Substitutions in a nanobody against a glutaredoxin

The target is a glutaredoxin from Lactobacillales: MNEKTLYFSSLCPDTVPFKAAMERLGVTAREVDITASMRNLKEFLRLRDNEAVFTPRKEQGMVGVPCLVYGGDYIFEVSDLEERFAN

The starting nanobody, numbered sequentially along its chain: QVQLVESGGGLVQAGGSLRLSCAASGITFSNYIMAWYRQDPGKQRALVARISRGGRTVYDDSVKGRFTISRDNAKNTVHLQMNSLKPEDTAVYYCNADAPSDIFDYWGQGTQVTVSS

A model of the two together, with the target as the first chain:
């Protein structure tokens, strides 16, 4: 799927600044709150359990959200959103 | 309907050069971040070079100093100038277009680059 997807949790404090940055940069994505349903959580876990990019976060006991995903790329940090989408 | 069409691949001897081109249609090209990715058999696509809407560039460390990405907004094209080619550069190269406001990104069909020793 070539669709931008934001995986996040409304319970995660990092969500607020990440979403604020996306709004400021005009970034549109399908939003998946992993804490809103088991279906959403399972969708995220299929990604987290199979993609090597998540390994450092798993080793630190972190869930791995917020995470903007598309085309095989993964963005976890506000600074990376800026680097990618700023003019 | 969005189309990205790559050209310029082929067979070249090590130390040689190729220039890849990607022609875009069906998008407002100046709004899109353009990139080249490569794919090796059995691996995920990996970024080679990216050029922002304003012309800022990012390169994979393995191609810095040898490859140059450029865009021509008037012609709706992005290019990859590949110099000092090595056998390790052999791969299928894909053009990618992405914009913040577009929920989808787009891919070309790929063009084969083969570098012989």
């Amino acid at each position: 799927m070539n669709e931008k997807t934001l995986y996040f949790s409304s319970l995660c404090p990092d969500t607020v600044p990440f979403k604020a940055a996306m709004e400021r940069l005009g970034v549109t994505a399908r939003e998946v709150d992993i804490t809103a349903s088991m279906r959403n959580l399972k969708e995220f876990l299929r990604l987290r359990d199979n993609e090597a990019v998540f390994t450092p976060r798993k080793e630190q006991g972190m869930v791995g959200v917020p995470c903007l995903v598309y085309g095989g790329d993964y963005i976890f940090e506000v600074s990376d959103l800026e680097e990618r989408f700023a003019n | 309907q969005v189309q990205l069409v790559e050209s310029g691949g082929g067979l070249v001897q090590a130390g040689g050069s190729l220039r890849l081109s990607c022609a875009a249609s069906g998008i407002t090209f100046s709004n899109y971040i353009m990139a080249w990715y490569r794919q090796d058999p059995g691996k995920q696509r990996a970024l080679v070079a990216r050029i922002s809407r304003g012309g800022r560039t990012v390169y994979d460390d393995s191609v810095k100093g040898r490859f140059t990405i450029s865009r021509d907004n008037a012609k709706n094209t992005v290019h990859l100038q590949m110099n000092s080619l090595k056998p390790e550069d052999t791969a299928v190269y894909y053009c990618n277009a992405d914009a913040p406001s577009d929920i989808f990104d787009y891919w070309g069909q790929g063009t084969q680059v083969t570098v012989s020793s």

All structures and outcomes here are computed predictions, untested by experiment.

Problem 1. The binder's S52, in CDR2, hydrogen-bonds to the backbone of target N87. Is S52L likely to reinforce the interaction?

Solution. No, it likely undermines it. Leucine only grazes target E83, R84 and A86, and binder R56 loses its hold on target A86 and N87. A bulky side chain probably crowds the target's C-terminus.

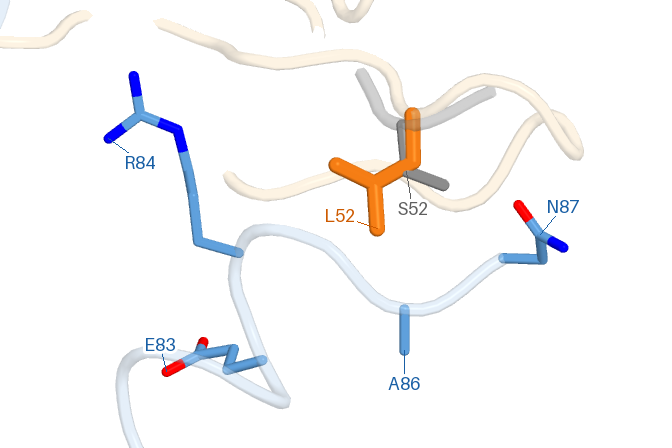
S52L near target E83, R84, A86 and N87, with the old side chain gray, the new one orange and target residues blue. Throughout, dashed lines are the polar contacts of just the one model drawn; only those that persist from model to model count as bonds in the text.

Problem 2. Binder F104, in CDR3, rests against target E3. Is F104D likely to hurt the interaction?

Solution. Yes, it is predicted to hurt. Aspartate hardly reaches target N2 and E3. It plausibly gives up packing surface while bringing a negative charge near a glutamate.

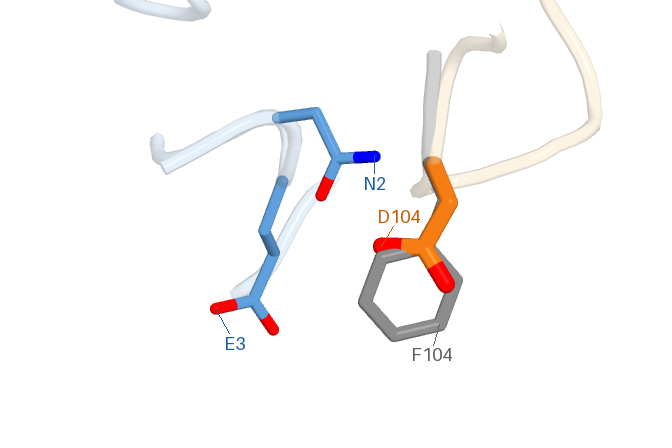
F104D beside target N2 and E3.

Problem 3. Is F104I, which replaces the same ring against target E3 with a branched hydrocarbon, bad news for binding?

Solution. Yes, predicted binding falls. Isoleucine still meets target E3, but binder I103 loses contact with target R30. Hydrophobicity alone apparently cannot replace the ring.

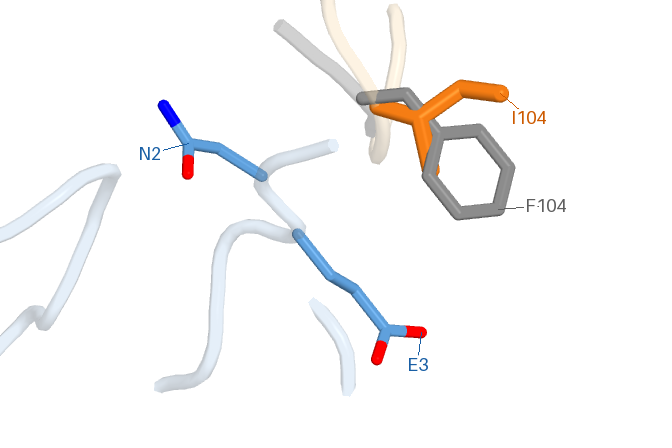
F104I beside target N2 and E3.

Problem 4. Binder P100, in CDR3, nestles against target V27 and F85 and shares a backbone hydrogen bond with target T28. Is the P100Q variant stronger or weaker than the best design so far?

Solution. Weaker, as modelled. Glutamine keeps those contacts and adds target G26, but binder R53 loses its bond to the backbone of target F85. A flexible polar chain may suit this hydrophobic patch poorly.

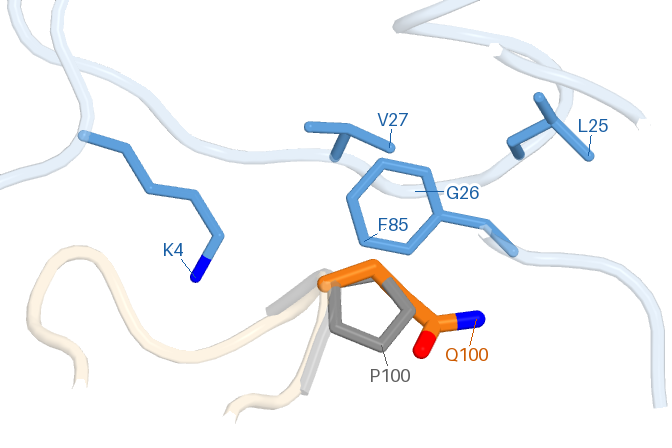
P100Q with target G26, V27 and F85.

Problem 5. Binder I33, in CDR1, lies against target F85. Does I33S make the binder stick better?

Solution. No, predicted binding stays roughly level, and the substitution is not kept. Serine just brushes target R84. Binder Y37 and W107 gain contact with target G72, and binder A99 bonds to target Y70. These gains may offset the lost links from binder R53 to target F85 and binder D98 to target K4.

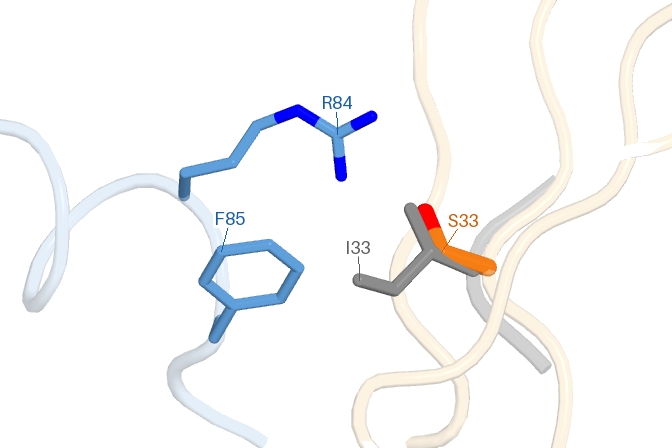
I33S near target R84 and F85.

Problem 6. Does P100K, replacing the proline against target V27 and F85, compromise binding?

Solution. Yes, predicted binding drops sharply. No reliable bound arrangement emerges, so the new contacts are unknown. Burying a charge in a hydrophobic patch is a plausible cause.

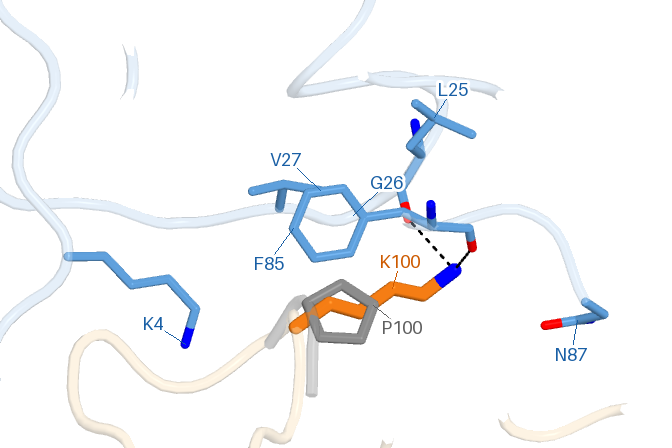
P100K with target K4, V27 and F85.

Problem 7. Binder R53, in CDR2, hydrogen-bonds to target F85 and N87. Binder D98, in CDR3, forms a salt bridge with target K4 and both touches and hydrogen-bonds to target Y70. Are R53L and D98R together likely to reinforce the interaction?

Solution. No, they likely undermine it severely, and the binder cannot be placed with confidence. Reversing the charge beside target K4 could cause repulsion, but this trial does not separate the substitutions.

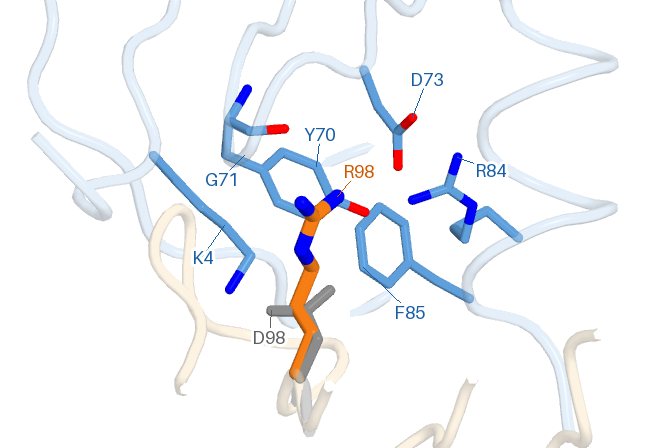
D98R, laid onto the earlier design's pose, with target K4, Y70, D73 and R84.

Problem 8. The binder's framework R50 forms a salt bridge with target D73 and leans on target R84 despite their like charges. Is R50G likely to hurt the interaction?

Solution. Yes, it likely does. Glycine makes no lasting contact, and binder D98 loses its hydrogen bond to target Y70. The long side chain may both fill space and support nearby contacts.

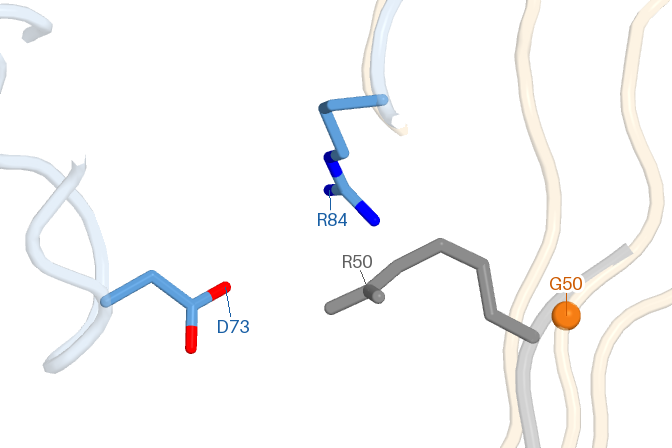
R50G with target D73 and R84.

Problem 9. Binder I103, in CDR3, sits against target E3, A29 and R30 and pairs backbones with target K4. Is I103V, combined with R50G beside target D73 and R84, bad news for binding?

Solution. Yes, the predicted loss is large. Glycine again lacks stable contacts, while valine trades target R30 for T28. Binder S52 and R56 each lose a contact with target N87. Since R50G alone costs less, shortening I103 probably adds harm in this pairing.

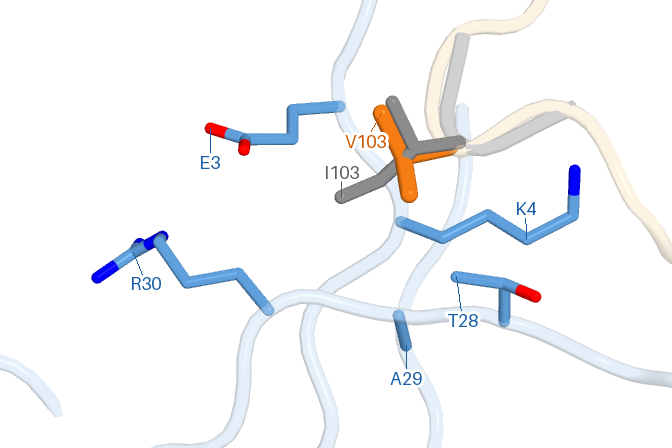
I103V with target E3, K4, T28, A29 and R30.

Problem 10. P100L replaces the proline against target V27 and F85 with another nonpolar residue. Is this variant stronger or weaker than the best design so far?

Solution. It is predicted to be weaker. Leucine retains proline's contacts, and binder D105 gains contacts with target N2 and Y70. However, binder Y37, R53 and I103 lose links to target D73, F85 and R30, respectively. With glutamine and lysine also unfavorable, proline's compact, rigid ring seems to matter.

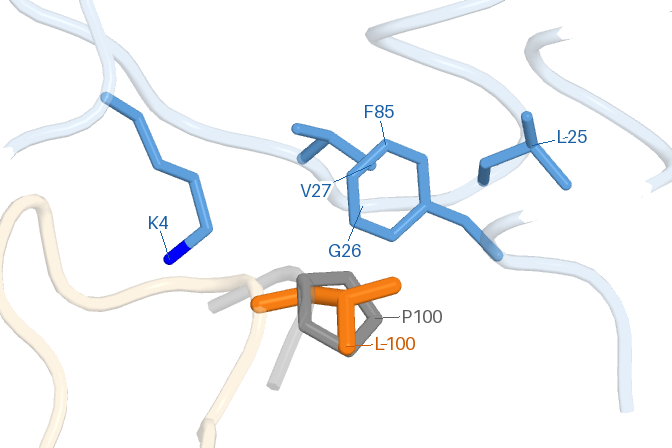
P100L with target G26, V27 and F85.

Problem 11. S52N keeps a polar group where serine bonds to the backbone of target N87. Does it make the binder stick better?

Solution. No, modelled binding worsens. Asparagine only skims target A86 and N87, and binder R56 lets go of target N87. As with leucine, size is the likely problem.

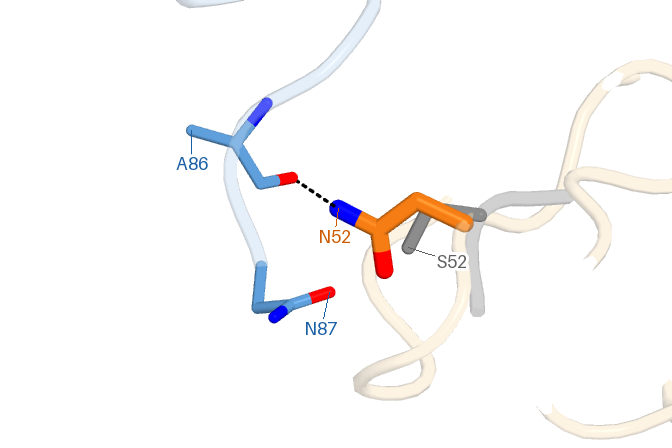
S52N near target A86 and N87.

Problem 12. Binder R53 hydrogen-bonds to target N87 and the backbone of target F85. Does R53M compromise binding?

Solution. No, predicted binding about matches the best design so far, which is still the starting sequence. Methionine makes only faint contact with those residues, suggesting that arginine's bonds bring little net benefit.

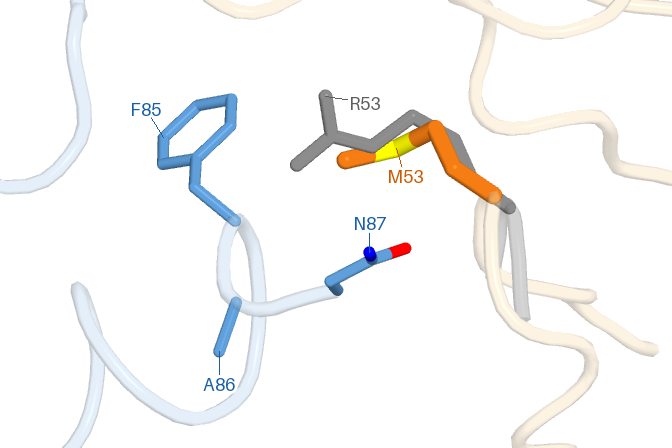
R53M with target F85, A86 and N87.

Problem 13. Binder I33 rests on target F85, and binder G54, in CDR2, scarcely reaches target N87. Are I33L and G54S together likely to reinforce the interaction?

Solution. Yes, it is likely reinforced, and both are carried forward. Leucine settles against target R84, and serine hydrogen-bonds to the backbone of target N87. These gains may outweigh the loss of binder R50's salt bridge to target D73 and binder S52's bond to target N87. Neither substitution can be credited alone.

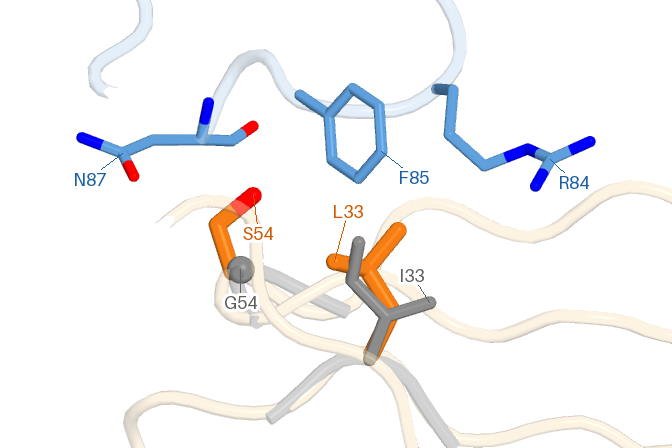
I33L and G54S with target R84, F85 and N87.

Problem 14. Binder S101, in CDR3, shares a backbone hydrogen bond with target G26. Is S101D likely to hurt the interaction?

Solution. No, the interaction is expected to stay about the same, and serine is retained. Aspartate makes the same bond, which presumably depends little on the side chain.

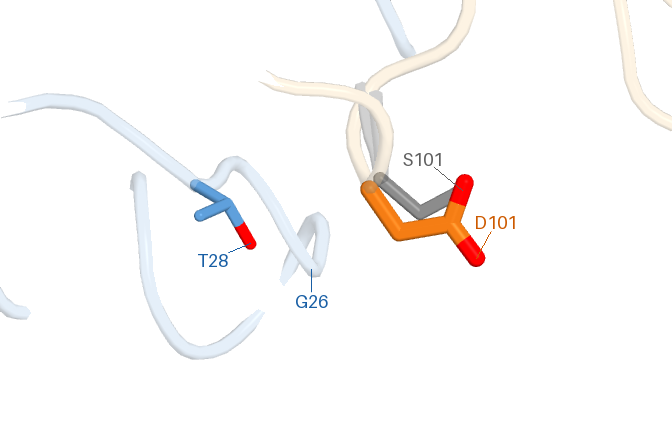
S101D with target G26 and T28.

Problem 15. Binder S54 bonds to target N87, while binder D105, in CDR3, bonds to the backbone of target N2 and lies against target Y70. Are S54Y and D105G together bad news for binding?

Solution. Yes, computed binding is far worse. Tyrosine touches target N87 without the hydrogen bond, and glycine keeps only the backbone pairing with target N2. Binder R53, D98 and F104 lose links to target F85, Y70 and M1, respectively. These losses apparently outweigh new bonds to target Y70 and binder R50's restored salt bridge, though either substitution could be responsible.

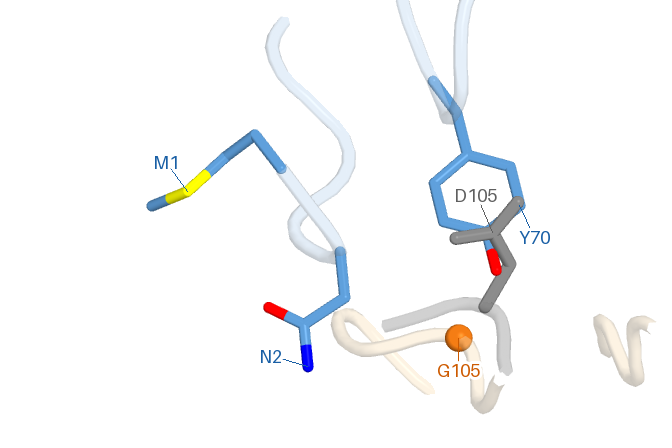
D105G with target M1, N2 and Y70.

Problem 16. Binder A99, in CDR3, hydrogen-bonds through its backbone to target K4. Is the A99T variant stronger or weaker than the best design so far?

Solution. Stronger, by prediction, and A99T is kept. Threonine makes the same bond, so its own contacts do not explain the gain. Binder S54 and S101 add contacts with target N87 and T28, respectively, while binder Q44 loses its bond to target E51. The branched side chain may steady the loop.

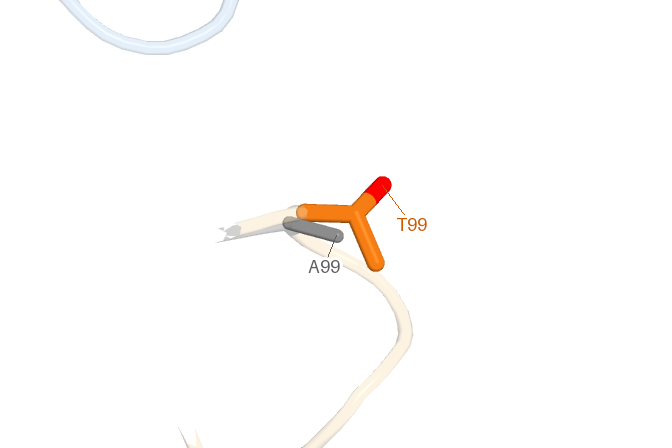
A99T, with no target residue close enough to draw.

Problem 17. Binder S52 now only grazes target A86 and N87. Does S52G make the binder stick better?

Solution. Yes, predicted binding improves, and S52G is kept. Glycine touches those residues just as lightly. Binder L33 gains contact with target F85, although binder Y37 and R56 lose bonds to target D73 and A86, respectively, and binder D105 nears the like-charged target D73. Extra room for the target's C-terminus would fit all three substitutions tried here.

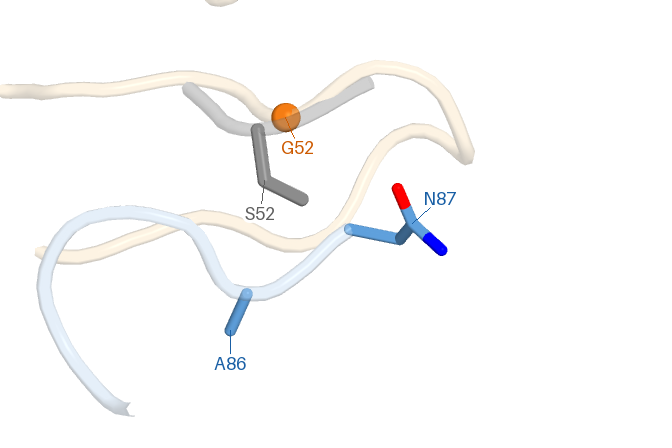
S52G near target A86 and N87.

The best design overall carries I33L, S52G, G54S and A99T and is predicted to bind far better than the start: QVQLVESGGGLVQAGGSLRLSCAASGITFSNYLMAWYRQDPGKQRALVARIGRSGRTVYDDSVKGRFTISRDNAKNTVHLQMNSLKPEDTAVYYCNADTPSDIFDYWGQGTQVTVSS

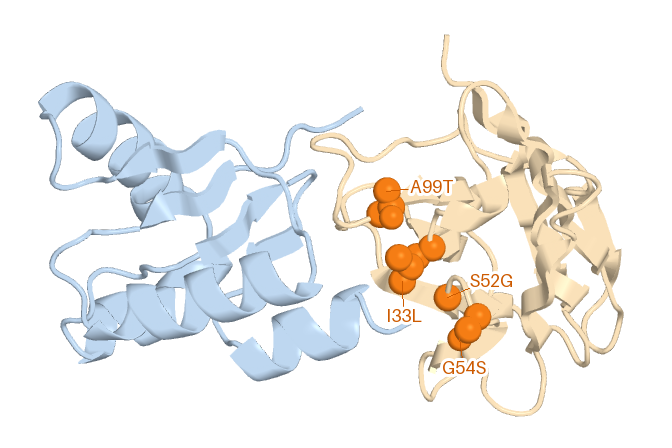
The final complex, with the target pale blue, the binder pale orange and side chains that differ from the start as orange spheres.

The predictions favor a binder whose CDR3 holds the target's N-terminus and the loop around target V27. They call for proline at binder position 100 against target V27 and F85, an aromatic ring at 104 against target E3, and probably isoleucine at 103. The binder's acidic D98 pairs with target K4 and R84, and its D105 bonds to target N2, though neither is tested alone. Threonine is preferred to alanine at 99, while 101 accepts serine or aspartate.

Around the target's C-terminus, the predictions favor arginine at binder position 50, glycine at 52, and leucine at 33 together with serine at 54, while 53 tolerates methionine. They argue against enlarging 52, stripping the side chain from 50, replacing P100 or F104 with the residues tried, and pairing R53L with D98R or S54Y with D105G.